The target is the small ribosomal subunit protein uS13c of Cyanidium caldarium.

Target sequence: MVRIAGRELPTNKRVDIALNYIYGIGPWRSRQILKELKVDFSTRVKDLLVGEIAAIREYIERNYVVESDLRRFELLNIKRLIEINSYKGKRHKMLLPVRGQRTRTNARTRRGVKRIIDLKGV

Starting binder sequence: DEEEERFDRVLERVIKEAAREEGLSDEAASRIAWTLAGAAFDYPDDPLSQAILEAYADRIDEGLEEEAQ

This is the structural model for those sequences.
Amino acid sequence: MVRIAGRELPTNKRVDIALNYIYGIGPWRSRQILKELKVDFSTRVKDLLVGEIAAIREYIERNYVVESDLRRFELLNIKRLIEINSYKGKRHKMLLPVRGQRTRTNARTRRGVKRIIDLKGV
Amino acid sequence: DEEEERFDRVLERVIKEAAREEGLSDEAASRIAWTLAGAAFDYPDDPLSQAILEAYADRIDEGLEEEAQ
Repeated sequence: MVRIAGRELPTNKRVDIALNYIYGIGPWRSRQILKELKVDFSTRVKDLLVGEIAAIREYIERNYVVESDLRRFELLNIKRLIEINSYKGKRHKMLLPVRGQRTRTNARTRRGVKRIIDLKGV
Repeated sequence: DEEEERFDRVLERVIKEAAREEGLSDEAASRIAWTLAGAAFDYPDDPLSQAILEAYADRIDEGLEEEAQ
């Protein structure tokens, strides 16, 4: 039985998939964790070495935000974030440069868009 | 992939700095930055992820320019 961050992981699944069972950790973060710890993504949880399990657990629990700190940050900053969203109504789209969607954004940044944090994420 | 890693580094740094500005410890700021930056990649359509990217867009752009130098 492997328990990390209060969640019991499925032992028969690949570790990269099993980590997604931890709340807030998705496919991208799982791969980053395993890459940094140099753990083979395809290894099943049951086949992990004790040292690998300990490293993954420590990495996640060290980085996993504790409720009190998250609540403090959210209370102090969520007001600011909500005010921004309601300033001109909700801003619904901000393109992440994820999965290759950054080509035009890069050109615009190079042309001195002057970092107008305006409404459309130019 | 390399572009994603650069964006992640910048985003984590920006969120960490913002948390420290709010008075959080360096450890708490690091945890918050890690959690929220990962969420922006894993859940890009989530309203919180979008709000974070919009709120810190200027700092993110500045950080990306610094990384390009």

Nothing was measured at the bench; all structures and effects on binding are a model's predictions.

The first step made the binder replacements Gly23→Gln + Asp42→Met, in a loop and helix 2. The starting binder could not be placed reliably on the target, so neither residue had known partners. Predicted affinity was lower, with placement still too uncertain to suggest why. The starting sequence remained the template, the design on which the next step built.

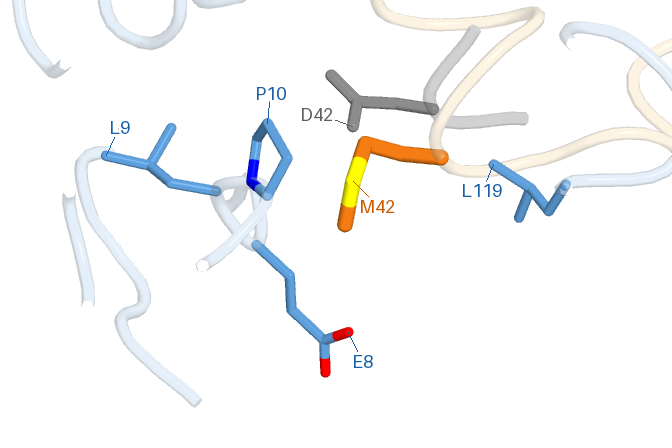
Asp42→Met near target Glu8, Leu9 and Pro10, with the old binder overlaid on the new pose, the old side chain gray, the new orange and target residues blue. Each close-up shows one of several predicted models, with close polar atoms joined by dashes; a bond that most other predictions lack is treated as absent in the text.

Glu4→Leu changed a helix 1 residue whose contacts were likewise undefined. It was predicted to be slightly helpful and entered the template. Leu4 lay against target Trp28 and Leu119, whose nonpolar surfaces probably suited leucine better than a carboxylate.

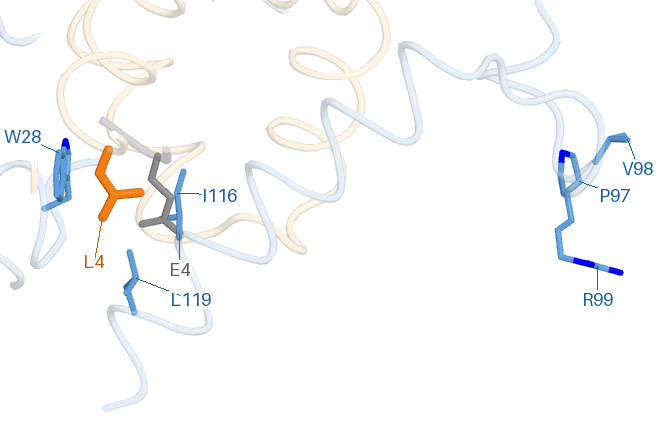
Glu4→Leu near target Trp28, Ile116 and Leu119.

Trp34→Glu, in helix 2, replaced a ring that nestled among target Ile25, Arg29, Ile33, Tyr59 and Asn63 and hydrogen-bonded to Gln32. Predicted affinity was lower, and Trp34 stayed. The binder lost its defined placement, probably because a small, charged side chain could not fill this largely nonpolar site.

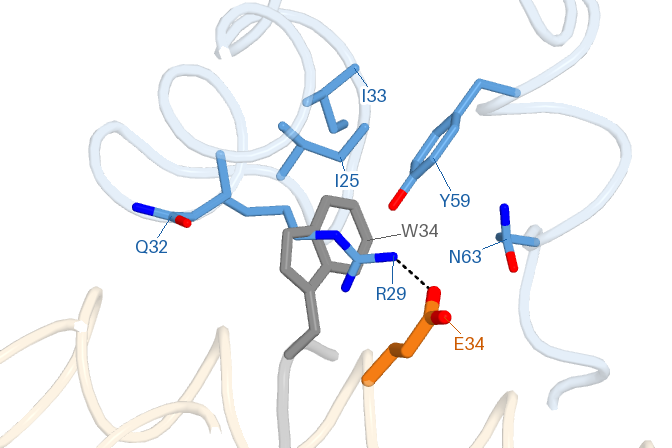
Trp34→Glu among target Ile25, Ile33 and Tyr59.

In Phe7→Met + Thr35→Gln, the helix 1 phenylalanine had touched target Val113 and Ile116, and the helix 2 threonine target Leu70. The pair was predicted to be harmless but was not adopted. Met7 still reached target Ile116 and Gln35 target Leu70, so the packing was apparently comparable.

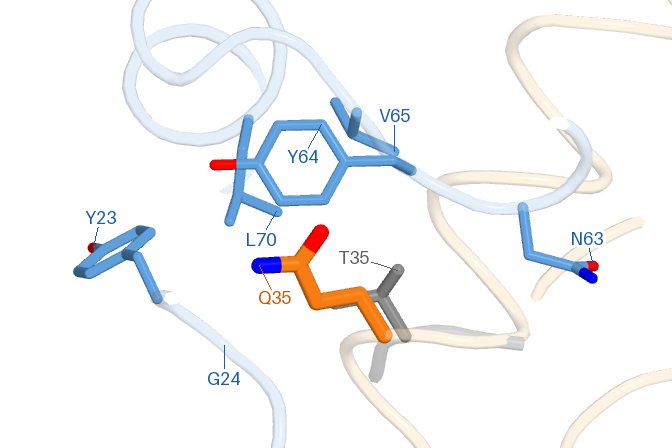
Thr35→Gln near target Tyr64, Val65 and Leu70.

Thr35→Trp + Ala55→Ile changed the same threonine and a helix 3 alanine resting on target Leu81. Predicted affinity was slightly higher, and both were kept. The binder shifted: Trp35 covered target Gly24, Ile25 and Asn63 through Val65, hydrogen-bonding to the Asn63 backbone, while Ile55 met target Asn77, Arg80 and Leu81. Either larger side chain may have buried more surface.

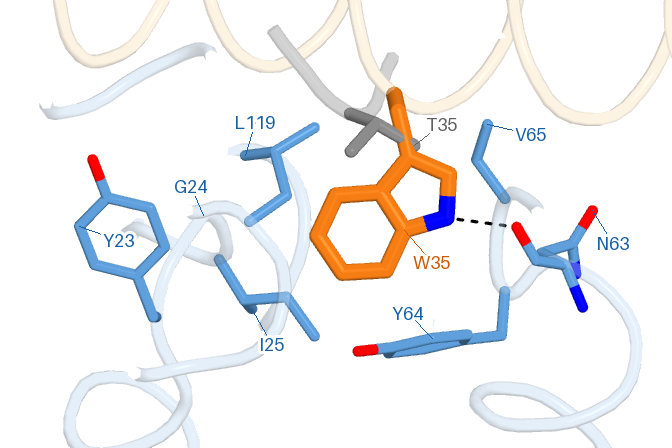
Thr35→Trp near target Gly24, Asn63 and Tyr64.

Next came Glu22→Gln + Leu24→Phe + Trp35→Leu + Ile55→Val. Besides the residues just installed, this altered Glu22 of helix 1, which contacted target Arg72 and Leu76 and formed a salt bridge with Arg80, and loop residue Leu24, which touched target Asp69. The set was predicted to be helpful and became the template. In a shifted pose, Gln22 hydrogen-bonded to target Asn77, and both it and Phe24 lay against target Phe73. Leu35 retained target Gly24, Tyr64 and Val65, and Val55 reached target Ile84. Better packing along this target helix is a plausible cause, though no replacement was isolated.

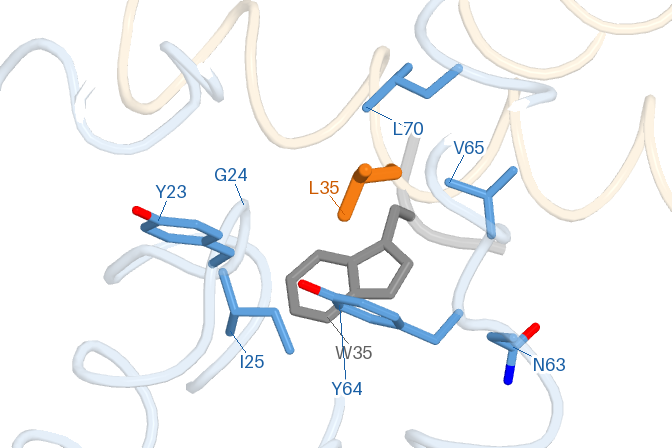
Trp35→Leu near target Gly24, Tyr64 and Val65.

Phe7→Leu + Asp8→Asn altered helix 1, where Phe7 now lacked a steady partner and Asp8 engaged target Trp28 and formed a salt bridge with Arg29. Predicted affinity was essentially unchanged, and the template stood. Leu7 found target Val113, while Asn8 hydrogen-bonded to target Arg29, perhaps compensating for the lost charge pair.

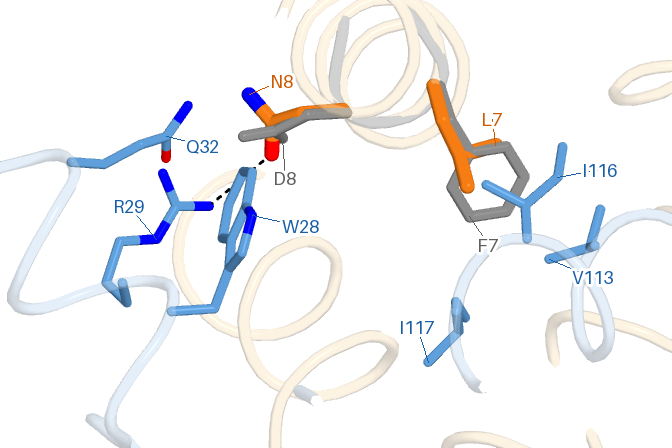
Phe7→Leu + Asp8→Asn near target Trp28, Arg29 and Val113, with the old binder overlaid.

Glu12→Gln + Ala28→Thr replaced a helix 1 glutamate paired with target Arg29 and a helix 2 alanine that grazed target Asp69. With slightly higher predicted affinity, both were carried forward. Gln12 only brushed target Arg29, but Thr28 settled against target Asp69, and a shift paired binder Asp58 with target Arg108. These gains may have outweighed the lost salt bridge.

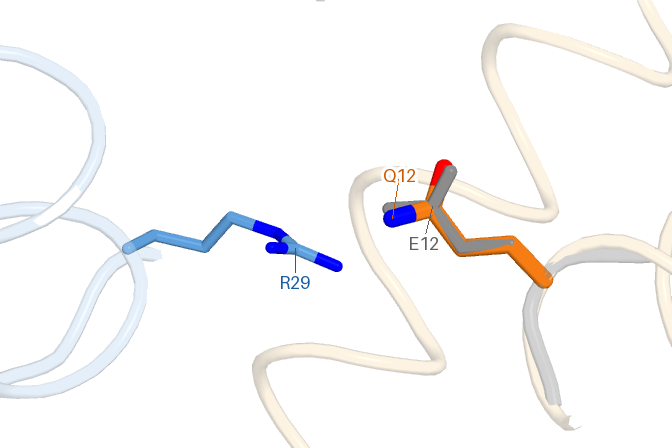
Glu12→Gln beside target Arg29, with the old binder overlaid.

Before Phe41→Ile + Leu53→Met, Phe41 in helix 2 contacted target Trp28 and, through its backbone, Lys120; Leu53 in helix 3 touched target Val113 and Ile116. The pair was predicted to be helpful and was retained. Ile41 stayed on target Trp28, whereas Met53 had no lasting partner. The benefit may have been indirect, since binder Asp42 and Tyr43 gained hydrogen bonds to the target backbone at Arg29 and Ile25, respectively.

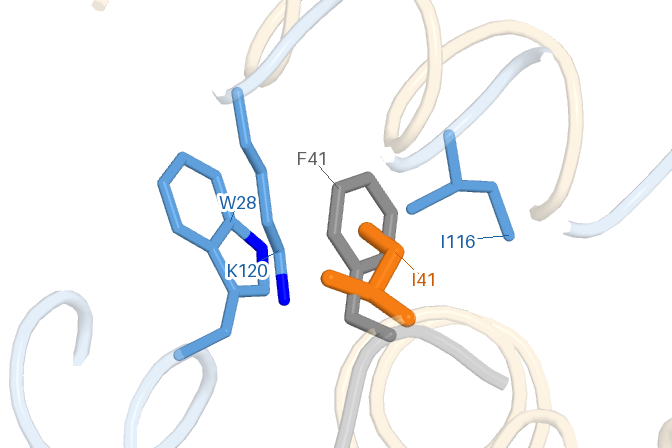
Phe41→Ile near target Trp28, Ile116 and Lys120.

Met53→Leu + Asp61→Leu changed helix 3 residues without regular target contacts. Predicted affinity hardly moved, and neither was kept. Both leucines reached target Ile116, but the newly gained backbone hydrogen bonds disappeared, possibly cancelling the added packing.

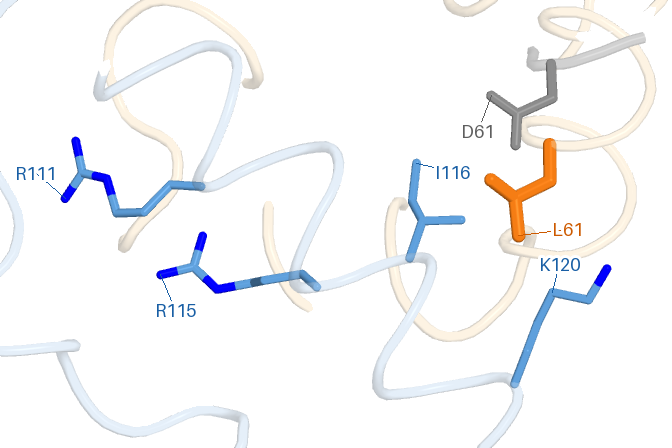
Asp61→Leu near target Ile116 and Lys120.

Leu35→Thr alone altered the residue lying on target Gly24, Tyr64 and Val65. It was predicted to be harmless, and the template kept leucine. Thr35 touched target Val65 and hydrogen-bonded to its backbone, suggesting that a polar contact could substitute for some nonpolar packing here.

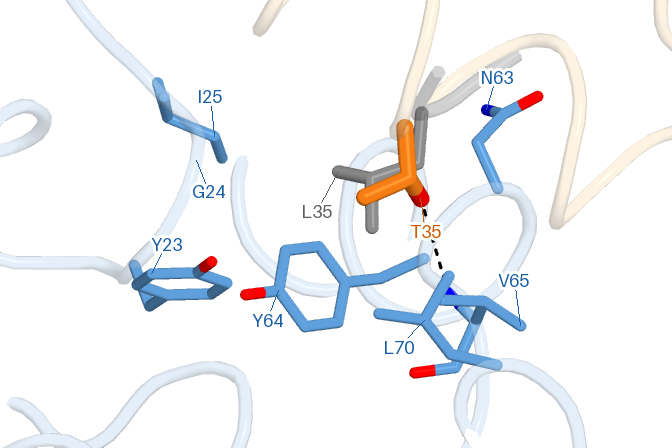
Leu35→Thr near target Gly24, Tyr64 and Val65.

Ala39→Tyr + Glu54→Trp enlarged a helix 2 residue skimming target Gly24 and a helix 3 residue touching target Leu81. Predicted affinity stayed level, leaving the template as it was. Tyr39 gained nothing, while Trp54 spread over target Leu81, His92, Leu95, Leu96, Val113 and Ile116. Losses elsewhere, including binder Gln22 leaving target Phe73 and Leu76, may have offset this.

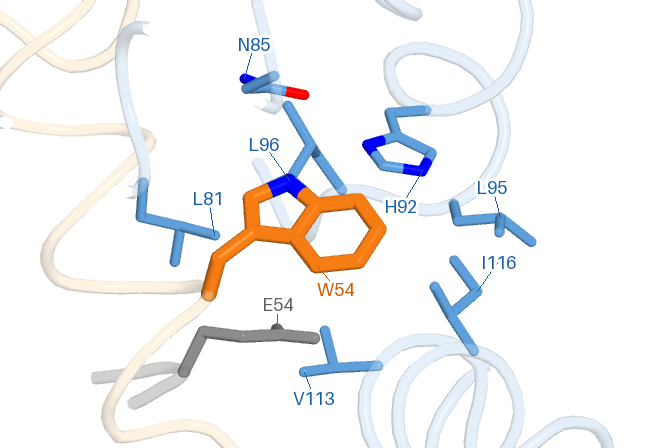
Glu54→Trp near target Leu81, His92 and Leu95.

Glu5→Asn + Glu54→Trp combined the same tryptophan with a change in helix 1, where Glu5 touched target Trp28 and formed a salt bridge with Lys35. Predicted affinity was slightly higher, and both joined the template. The pose shifted, with Asn5 grazing target Trp28 and Gln32 and Trp54 touching only target Leu81. These contacts did not explain the gain.

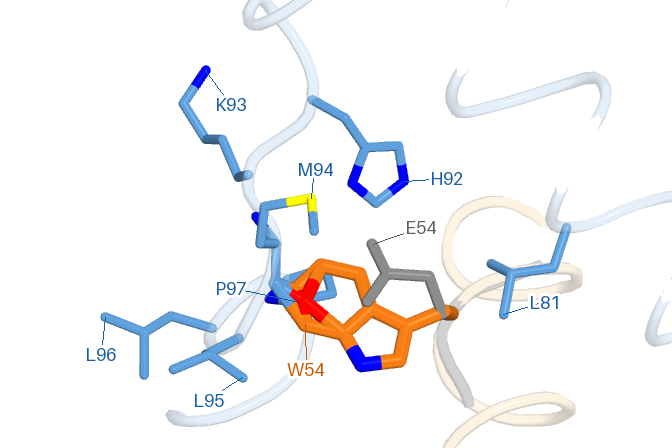
Glu54→Trp near target Leu81, His92 and Leu96, with the old binder overlaid.

Trp34→Tyr + Val55→Met changed the ring seated by target Ile25, Ile33 and Tyr59 and the valine against target Arg80, Leu81 and Ile84. The pair was predicted to be very harmful and was discarded. Met55 kept valine's partners and added target Asn77, but Tyr34 lost both target isoleucines, and binder Arg31 left target Glu61 and Val65. A poorer fit of the smaller ring seemed likely, although methionine could have contributed.

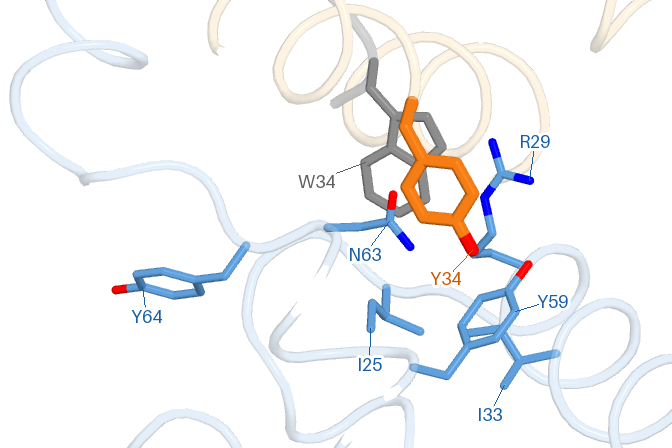
Trp34→Tyr among target Ile25, Ile33 and Tyr59.

Thr28→Val + Arg31→Met + Ile41→Glu + Asp46→Glu altered helix 2 and the following loop. Arg31 had hydrogen-bonded to the target backbone at Glu61, Arg62 and Tyr64; Thr28 touched target Asp69, Ile41 target Trp28, and Asp46 nothing consistently. Predicted affinity was far lower, and the set was dropped. No reliable placement remained. Methionine's inability to donate side-chain hydrogen bonds, or the new charge beside target Trp28, might have been responsible.

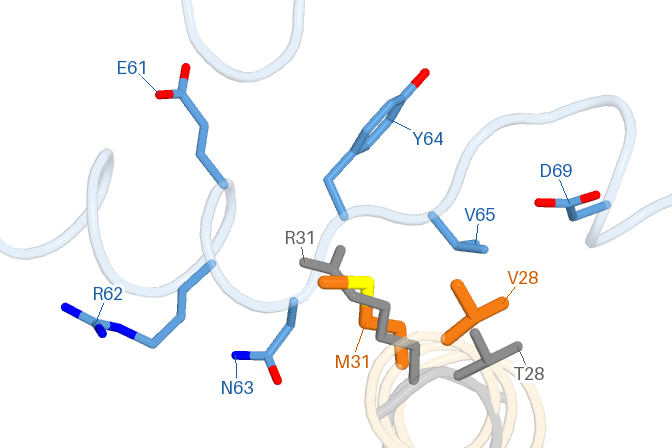
Thr28→Val + Arg31→Met near target Glu61, Arg62, Tyr64 and Asp69.

Ala19→Tyr + Pro44→Gln replaced a helix 1 alanine against target Phe73 and a loop proline with no steady partner. Predicted to be strongly harmful, they were not kept. Tyr19 hydrogen-bonded to target Glu74 and Gln44 touched target Leu96, but binder Ile15 and Gln22 came off target Phe73. The tyrosine may have crowded its neighbors, or losing proline may have loosened the loop.

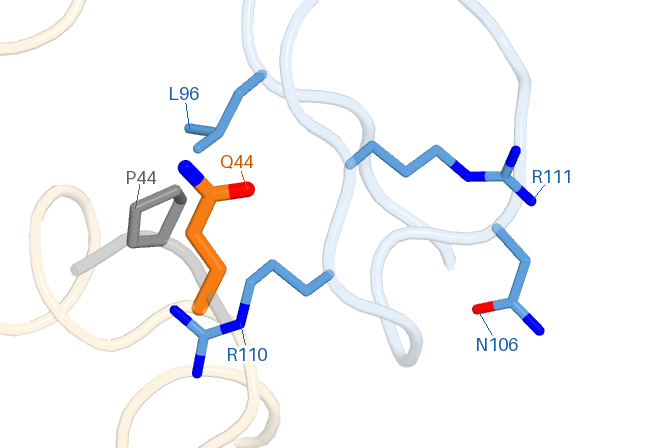
Pro44→Gln near target Leu96, Asn106 and Arg110.

In Ala18→Trp + Asp42→Asn, the helix 1 alanine had only brushed target Phe73, whereas the helix 2 aspartate hydrogen-bonded to the target backbone at Gly26, Trp28 and Arg29. Predicted affinity was much lower, so the template stood. The variant could not be placed with confidence. Aspartate probably capped the start of a target helix better than a neutral amide could, though the bulky tryptophan might also have clashed.

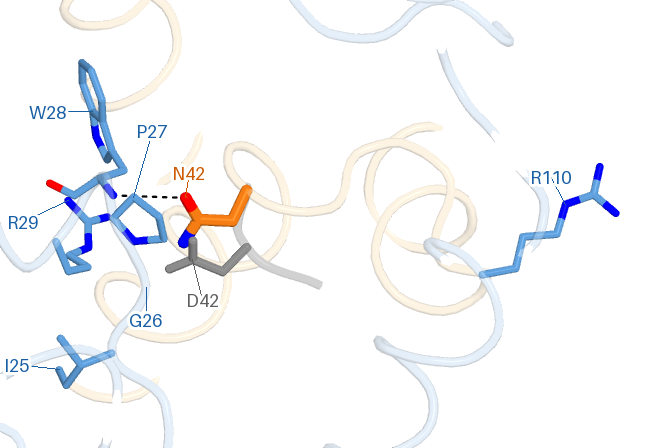
Asp42→Asn near target Gly26, Trp28 and Arg29.

The best design was the template left by Glu5→Asn + Glu54→Trp. Its predicted affinity was far higher than that of the starting binder, and its interface was modelled with moderate confidence.

Final binder sequence: DEELNRFDRVLQRVIKEAAREQGFSDETASRIAWLLAGAAIDYPDDPLSQAIMWVYADRIDEGLEEEAQ

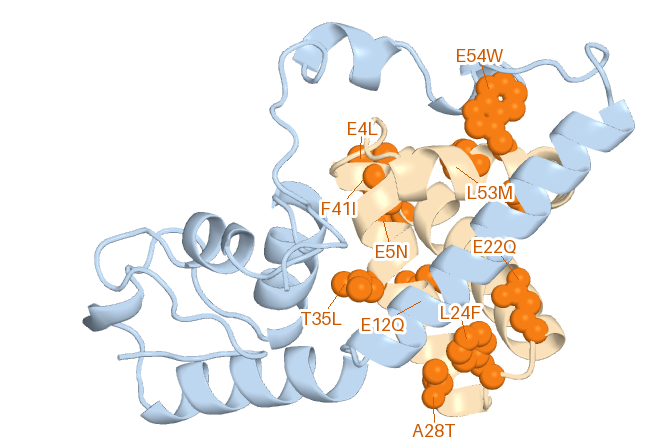
The final complex, with the target pale blue, the binder pale orange and side chains differing from the start as orange spheres.

The predictions favored a binder centered on helix 2, with tryptophan at position 34 filling the site lined by target Ile25, Ile33 and Tyr59. They also favored binder Arg31 and Asp42, whose charges suit the exposed backbone at opposite ends of a target helix, although that evidence came from combined replacements. Around this core, nonpolar binder Leu4 and Ile41 met target Trp28; binder Ile15, Ala19, Gln22, Phe24, Ile32 and Leu36 surrounded target Phe73; and binder Trp54 and Val55 covered target Leu81. Binder position 35 accepted either leucine or threonine.

The predictions argued against an acidic residue at binder position 34 and, less certainly, against a smaller ring there, neutral residues at 31 or 42, charge at 41, and large aromatics at 18 or 19. Extra packing near target Ile116 brought no predicted gain when established contacts were lost in exchange.